# A nanobody against barrier to autointegration factor

The starting design was a nanobody modelled against a helical face of barrier to autointegration factor from Strongyloides papillosus. Residues are numbered sequentially along each chain shown, without an antibody numbering scheme.

Target sequence: MSPTKKFQNFTERPMGDKKVKAIPGVGNVLSKKFRDGGIVKAFQLYGMYLFMGKDDNEFKEWLKSQFHVDAVNIDQITESISEYARRHK

Starting nanobody: QVQLQESGGGLVQAGGSLRLSCAASGTISSGTIQGWYRQAPGKEREFVAAIFVQQVPAYADSVKGRFTISRDNAKNTVYLQMNSLKPEDTAVYYCAVIDDGDTDQEGYIYWGQGTQVTVSS

Computed backbone of the complex, before any changes:
């Protein structure tokens, strides 16, 4: 299965100042959930993943408990963030 | 670029409490995450707790309900309140900050020098 253009764009280029909506799995509804919780930039999610030692399960549980993200979106976000981490360091 | 100063470690009996502080100096951005790792003898460093400038916390499973992280944005200082301490919490606790790219690389981690916490049975 070929990766989406959104996935390719997110994982292949520096994150910079991109908003959370740039992350595969984050649409308008989830983007608002993050913003209401103080999370605006994609780097904030990436930074927490790094702070957790790149532990996918810890990161998924945090998304679920803190922001109530459903499983499908958790998996997409985590796959995108972990692949970004692999390609950029 | 970022300098970290930890304090508050010490010796305490099991069931006791300690409060760690970590003051950060230098440039702090809205994407900054500050928190704590710990390292017990013969073990790898492990995540303990972290908090965003926006006051969103995260905790390792082993400390949930016992430790509370908080942040004073005016002082760029993060606190770790450790309650119900157990001998297995004995470790050097390191403050850490993730920079959002104010240096040359995204996700660069700055480390403190560590403060010893010893919990006797």
């Amino acid at each position: 299965m070929s990766p989406t253009k959104k996935f390719q764009n997110f994982t292949e280029r520096p994150m910079g100042d991109k908003k959370v909506k740039a992350i595969p799995g984050v649409g308008n509804v989830l983007s608002k959930k993050f913003r209401d919780g103080g999370i605006v930039k994609a780097f904030q999610l990436y930074g927490m993943y790094l702070f957790m030692g790149k532990d996918d399960n810890e990161f998924k549980e945090w998304l679920k408990s803190q922001f109530h993200v459903d499983a499908v979106n958790i998996d997409q976000i985590t796959e995108s963030i972990s692949e970004y981490a692999r390609r950029h360091k | 670029q970022v300098q970290l100063q930890e304090s508050g470690g010490g010796l305490v009996q099991a069931g006791g409490s300690l409060r760690l502080s970590c003051a950060a100096s230098g440039t702090i951005s809205s994407g900054t995450i500050q928190g704590w790792y710990r390292q017990a003898p013969g073990k790898e460093r492990e995540f303990v707790a972290a908090i965003f400038v926006q006051q969103v916390p995260a905790y390792a499973d082993s400390v949930k309900g016992r430790f509370t992280i908080s942040r004073d944005n005016a002082k760029n200082t993060v606190y770790l309140q450790m309650n119900s301490l157990k001998p297995e919490d004995t470790a050097v606790y390191y403050c850490a900050v993730i920079d959002d790219g104010d240096t040359d690389q995204e996700g660069y981690i700055y480390w403190g020098q560590g403060t010893q916490v010893t919990v006797s049975s």

The target's Phe51 lay among the binder's Ile33, Tyr37, Phe47, Ala50, Ala96 and Ile98, with Tyr37 also hydrogen-bonding to its backbone. The binder's CDR2 loop covered the target's Met48 and Trp62 and formed hydrogen bonds to Gln44 and Trp62, while CDR3 rested against the target's Phe43.

Every structure and every verdict on binding here came from computation, not from experiment. In each round, a script made replacements in the incumbent, the best design up to that point.

## The framework face and neighbouring loops

The first round put valine in place of the binder's Ala58 and leucine in place of Tyr59, and predicted affinity fell sharply. Valine still met the target's Met48 and Trp62, but the binder's Pro57 lost its backbone hydrogen bond to Trp62, and leucine gave up tyrosine's faint contact with the target's Glu58. A branched side chain may have displaced CDR2, although the two replacements were not separated.

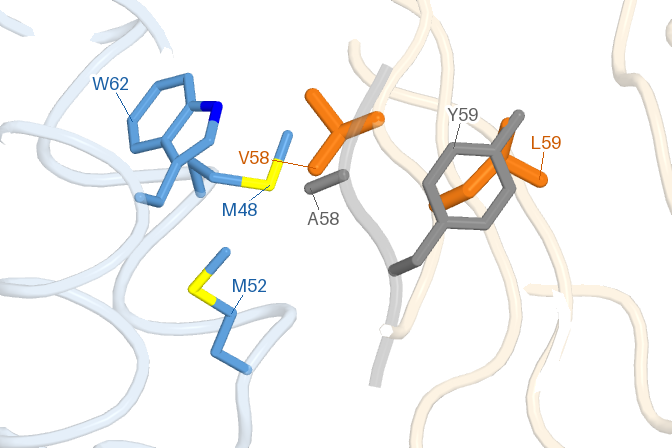
Valine at binder position 58 and leucine at 59 near the target's Met48, Met52 and Trp62, with old side chains gray, new ones orange and target residues blue. In every panel, a dashed line is a polar contact in that particular model; the discussion ignores those that don't recur across predictions.

Glutamine in place of the binder's Gly35, together with serine in place of Gly107, was predicted to be severely damaging. The first glycine had grazed the target's Phe51, and the second Phe43 and Leu50. The variant had no reliable binding position, so crowding at either site remained a conjecture.

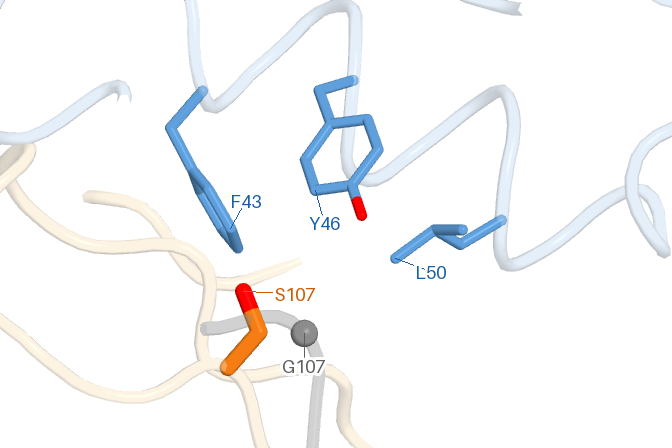
Serine at binder position 107, overlaid on the incumbent's pose, with the target's Phe43, Tyr46 and Leu50.

Histidine in place of the binder's Gly31, in CDR1, was predicted to be tolerated. Where glycine had brushed the target's Phe43 and Gln44, histidine lay against Lys41 and Gln44. The binder's Asp100 lost its salt bridge to Lys41, so gain and loss may have cancelled. The incumbent stayed.

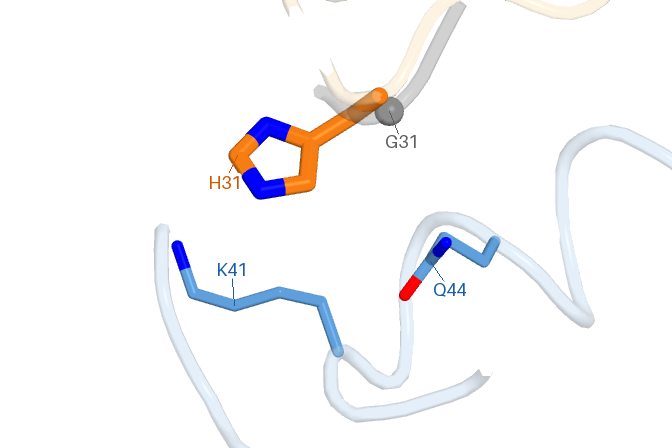
Histidine at binder position 31 beside the target's Lys41 and Gln44.

With serine alone in place of the binder's Gly35, predicted affinity fell steeply. The variant could not be placed on the target with confidence. Glycine's slight contact with the target's Phe51 had probably understated its role: having no side chain, it could leave room for the ring.

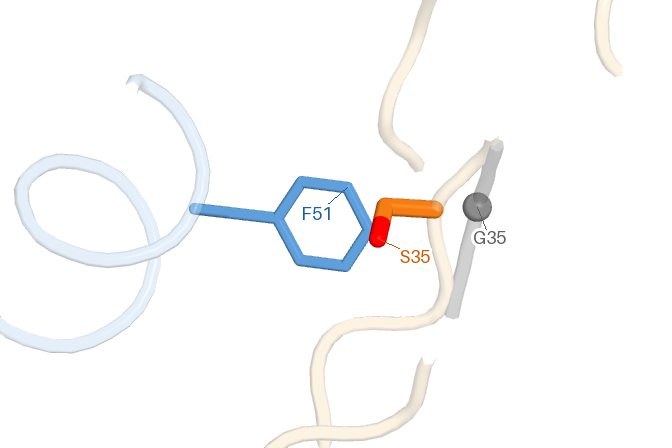
Serine at binder position 35, overlaid on the incumbent's pose, with the target's Phe51.

Threonine in place of the binder's Ala58 was predicted to be highly damaging, and no dependable complex emerged. Alanine's methyl group had nestled against the target's Met48 and Trp62. Threonine, like valine, branches close to the backbone and may have been too wide for that space.

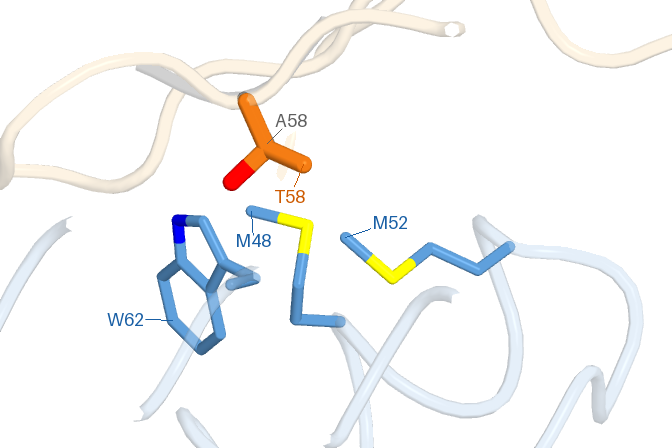
Threonine at binder position 58, overlaid on the incumbent's pose, with the target's Met48, Met52 and Trp62.

## CDR2 beside the target's Ile39 and Trp62

Phenylalanine in place of the binder's Val56, combined with valine in place of Ile98, brought a large fall in predicted affinity. The ring extended valine's contact with the target's Gln66 to Gly37, Ile39, Trp62 and Phe67, and position 56 took over the backbone hydrogen bond to Trp62 from Pro57. However, the binder's Gln54 lost its hydrogen bond to the target's Gln44, and Ala58 left Met48. Meanwhile, the shorter Val98 kept the target's Phe51 but no longer reached Phe43, Gly47 or Leu50. Either replacement could have been responsible.

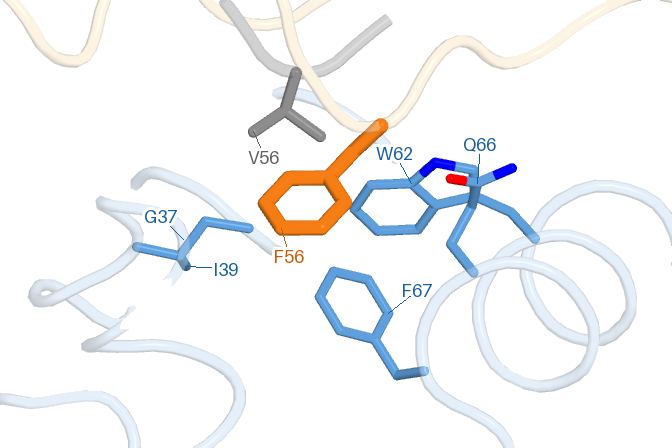
Phenylalanine at binder position 56 among the target's Gly37, Ile39, Trp62, Gln66 and Phe67.

When leucine was put in place of the binder's Phe52, predicted affinity rose greatly, and the variant became the incumbent. Phenylalanine had touched the target's Ile39, Gln44, Met48 and Trp62, whereas leucine retained only Gln44 and Met48. The contacts alone did not explain the gain. Possibly a smaller, more flexible hydrophobic side chain let the surfaces settle together with less strain.

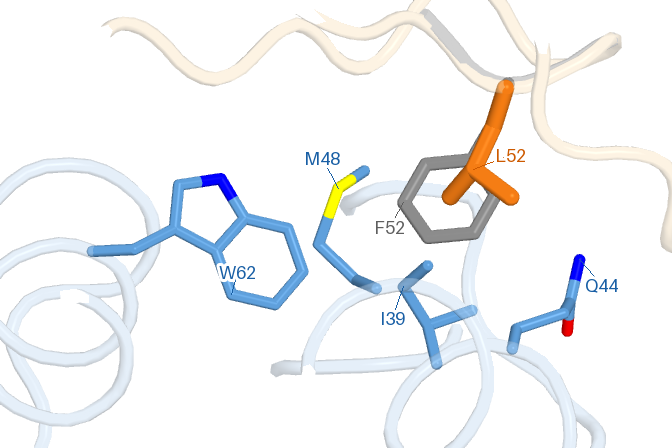
Leucine in place of the binder's Phe52, with the target's Ile39, Gln44, Met48 and Trp62.

## Around the target's Phe43, Met48 and Phe51

Aspartate in place of the binder's Gly31 left predicted affinity essentially unchanged and was not kept. Unlike glycine, it pressed against the target's Phe43 and formed a salt bridge with Lys41, but it also approached the negatively charged Asp17. Attraction and repulsion may have balanced. As with histidine, added contact here brought no clear benefit.

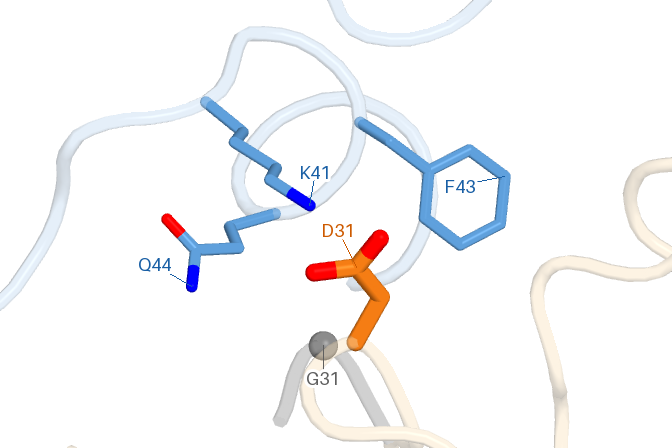
Aspartate at binder position 31 near the target's Lys41, Phe43 and Gln44.

The next round put phenylalanine in place of the binder's Ile33 and tyrosine in place of Ala96, a pairing predicted to be severely damaging. Both original residues had lain against the target's Phe51, with isoleucine also reaching Phe43, Gly47 and Met48. No trustworthy pose was found. The added rings probably overfilled this region, though neither could be blamed individually.

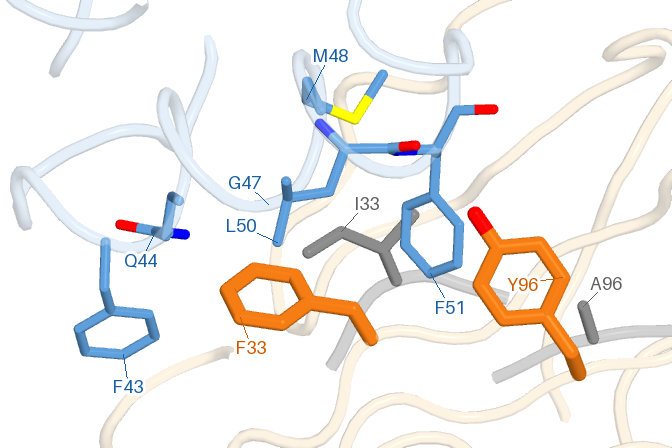
Phenylalanine at binder position 33 and tyrosine at 96, with the target's Phe43, Gln44, Gly47, Met48, Leu50 and Phe51.

Predicted affinity fell heavily with glutamate in place of the binder's Ala58, and the modelled placement became uncertain. A carboxylate would be poorly suited to the nonpolar surfaces of the target's Met48 and Trp62. Size, however, was the feature shared by valine, threonine and glutamate, which suggested that little more than a methyl group fitted.

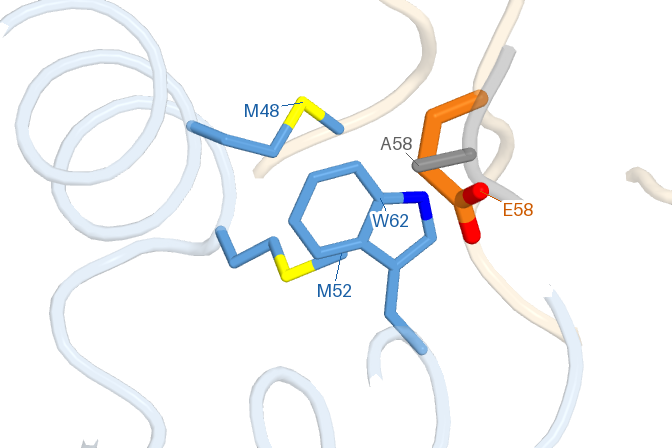
Glutamate at binder position 58 with the target's Met48, Met52 and Trp62.

Valine in place of the binder's Ile33 was predicted to be tolerated, leaving the incumbent as it was. The shorter side chain lost the target's Phe43 but preserved the hydrophobic contacts with Gly47, Met48 and Phe51, which were apparently sufficient.

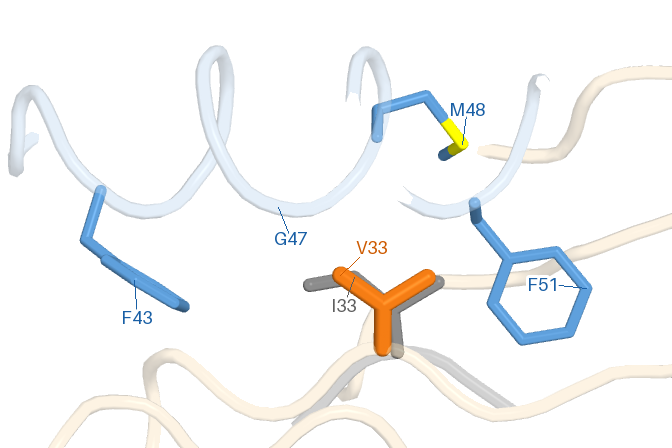
Valine at binder position 33 with the target's Phe43, Gly47, Met48 and Phe51.

Phenylalanine in place of the binder's Gly35 caused a steep fall in predicted affinity and yielded no convincing complex. Aromatic rings can stack favorably, but glycine had already been grazing the target's Phe51, and there was presumably no room for another ring.

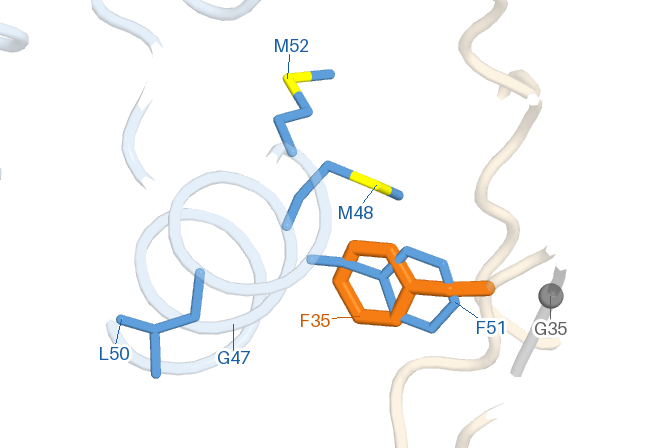
Phenylalanine at binder position 35, overlaid on the incumbent's pose, with the target's Gly47, Met48, Leu50, Phe51 and Met52.

Arginine in place of the binder's Gly35, with phenylalanine in place of Asp99, was predicted to be highly damaging. The original residues had only skimmed the target's Phe51 and Phe43, respectively, and the variant's position was unresolved. The earlier results at position 35 made arginine a sufficient explanation, leaving the effect of Phe99 unknown.

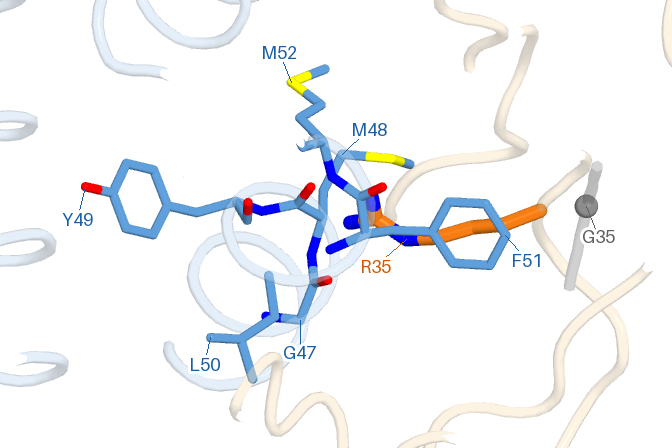
Arginine at binder position 35, overlaid on the incumbent's pose, with the target's Gly47, Met48, Tyr49, Leu50, Phe51 and Met52.

Valine in place of the binder's Ile33, now with tyrosine in place of Asp100, was predicted to be advantageous, and both passed into the new incumbent. Valine again gave up the target's Phe43. Aspartate had touched only that ring, whereas tyrosine spread across Phe43, Tyr46 and Leu50. Small shifts followed elsewhere, including the binder's Gln54 packing on the target's Gln44 as Leu52 withdrew from it. Because valine alone had been neutral, the gain probably came from tyrosine, whose ring suited this hydrophobic patch better than a carboxylate.

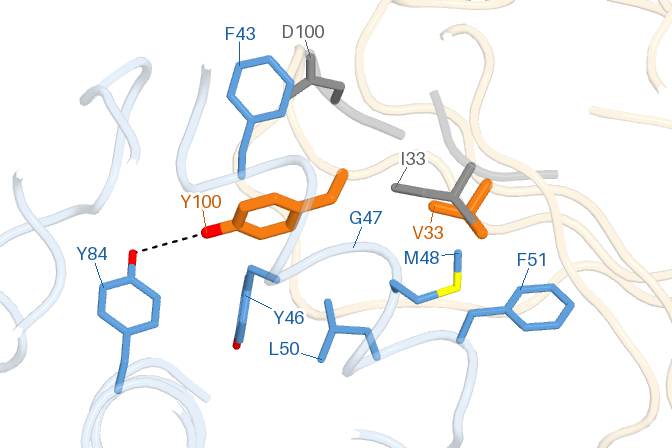
Valine at binder position 33 and tyrosine at 100, with the target's Phe43, Tyr46, Gly47, Met48, Leu50, Phe51 and Tyr84.

## The loop margins

Arginine in place of the binder's Gln105, in CDR3, made no appreciable difference to predicted affinity and was not retained. Neither side chain made a lasting contact with the target, so the added charge apparently had no partner.

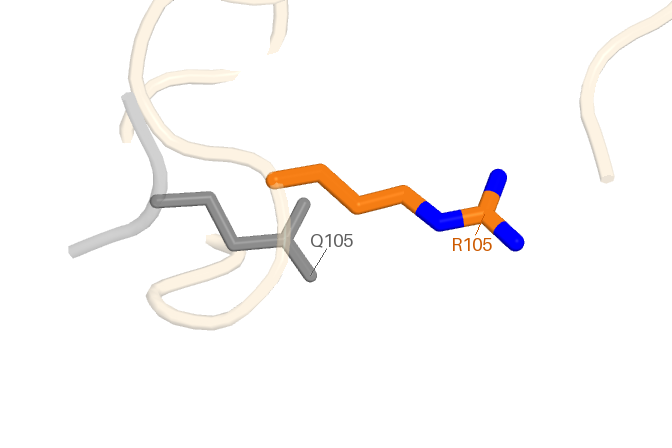
Arginine at binder position 105, with no target residue close enough to be drawn.

With tyrosine in place of the binder's Val56, predicted affinity fell. Valine had met the target's Gly38, Ile39 and Gln66. Tyrosine left Gly38, added Gly37, Trp62 and Phe67, and formed a backbone hydrogen bond to Trp62. The binder's Leu52 also gained contacts, but Gln54 lost its hydrogen bond and packing with the target's Gln44. Phenylalanine at 56 had accompanied the loss of the same bond, suggesting that a ring here shifted CDR2 at a net cost.

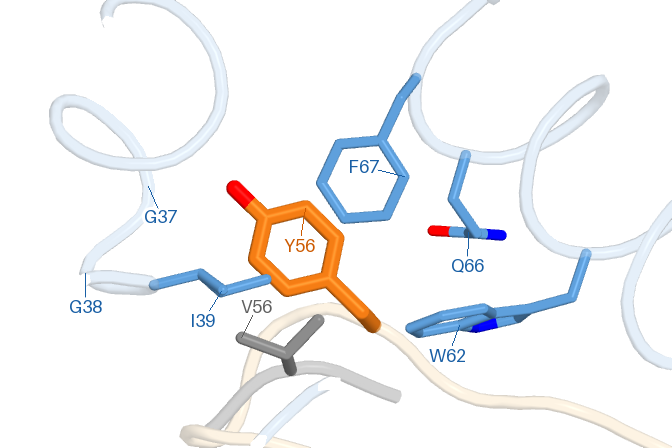
Tyrosine at binder position 56 among the target's Gly37, Gly38, Ile39, Trp62, Gln66 and Phe67.

Leucine in place of the binder's Gly107 was predicted to be damaging. It lay against the target's Leu50, which glycine had only brushed, but the binder's Tyr100 lost that same contact. The new side chain seemed to compete with tyrosine for the surface.

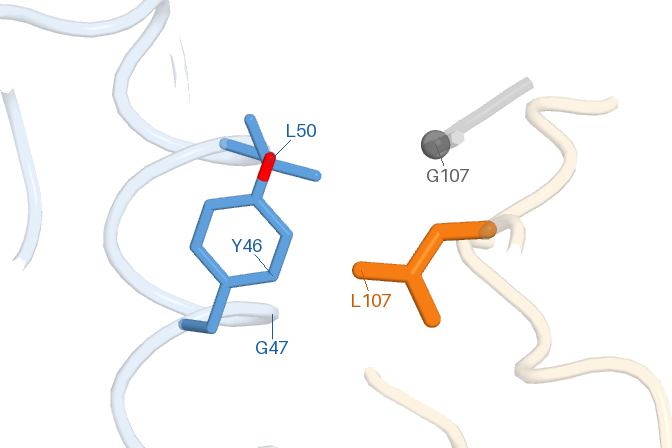
Leucine at binder position 107 near the target's Tyr46, Gly47 and Leu50, with the incumbent overlaid on the new pose.

Threonine in place of the binder's Gln55, together with arginine in place of Gln105, lowered predicted affinity. Neither glutamine had held a steady contact, whereas threonine grazed the target's Gly37 and arginine reached Gly16. The binder's Leu52 gained contacts, but Val56 left the target's Gly38 and Gln54 again lost its hold on Gln44. Since arginine alone had been tolerated, a threonine-induced shift of CDR2 was the likelier cause.

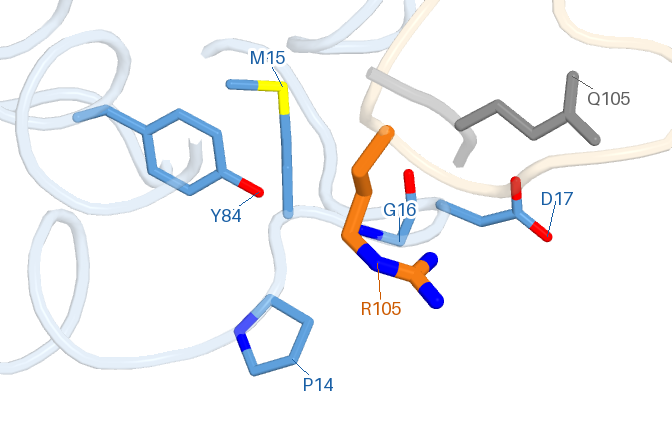
Arginine at binder position 105 near the target's Pro14, Met15, Gly16, Asp17 and Tyr84, with the incumbent overlaid on the new pose.

Lysine in place of the binder's Ser30, with glutamine in place of Gly107, was predicted to be damaging. Lysine kept serine's contact with the target's Phe43 and added a salt bridge to Asp17. Glutamine settled against the target's Leu50, and the binder's Tyr100 again lost that contact. The parallel with leucine pointed toward position 107, although lysine was never tested alone.

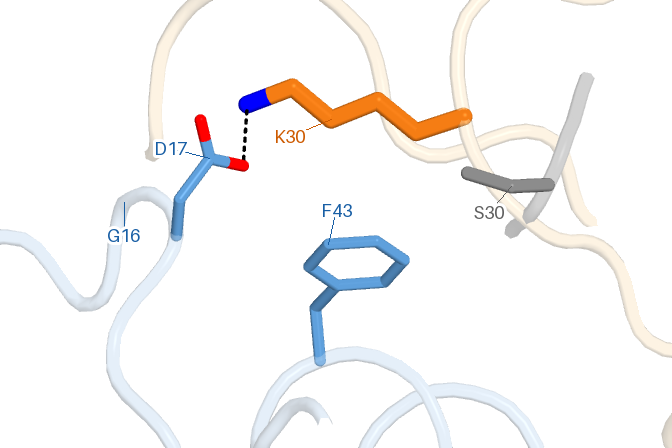
Lysine at binder position 30 with the target's Gly16, Asp17 and Phe43.

## The interface as a whole

The best design carried valine in place of Ile33, leucine in place of Phe52 and tyrosine in place of Asp100. Its predicted affinity was far above that of the starting nanobody, and its interface was modelled with confidence.

Final nanobody: QVQLQESGGGLVQAGGSLRLSCAASGTISSGTVQGWYRQAPGKEREFVAAILVQQVPAYADSVKGRFTISRDNAKNTVYLQMNSLKPEDTAVYYCAVIDYGDTDQEGYIYWGQGTQVTVSS

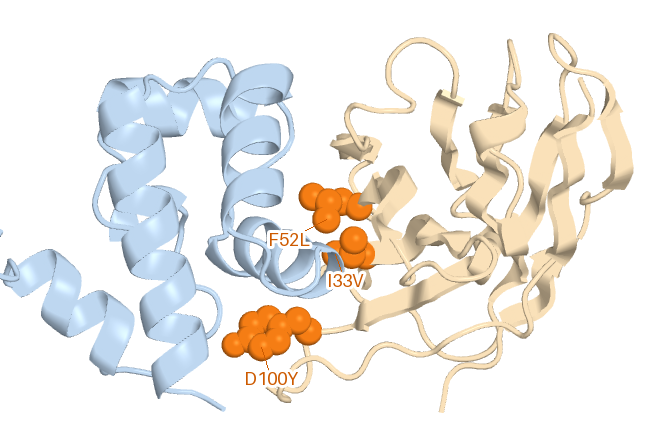
The whole final complex, with the target pale blue, the binder pale orange and the side chains that differ from the start as orange spheres.

The predictions favored a close hydrophobic fit around the target's Met48 and Phe51. On the binder, that meant glycine at 35, alanine at 58, valine or isoleucine at 33, and leucine rather than phenylalanine at 52. The binder's Tyr37, Phe47, Ala50, Ala96 and Ile98 completed the enclosure of Phe51, though none was varied alone. An aromatic side chain was favored at binder position 100, across the target's Phe43, Tyr46 and Leu50, with glycine at 107 leaving it room. In CDR2, the preferred arrangement kept a compact valine at 56 and the hydrogen bonds from Gln54 and Pro57 to the target's Gln44 and Trp62.

The changes to avoid, by these predictions, were any side chain at binder position 35, anything larger than alanine at 58, a ring at 56 and added bulk at 107. New charges at binder positions 31 and 105 offered no evident gain, and extra contacts tended to be unfavorable when they displaced those already in place.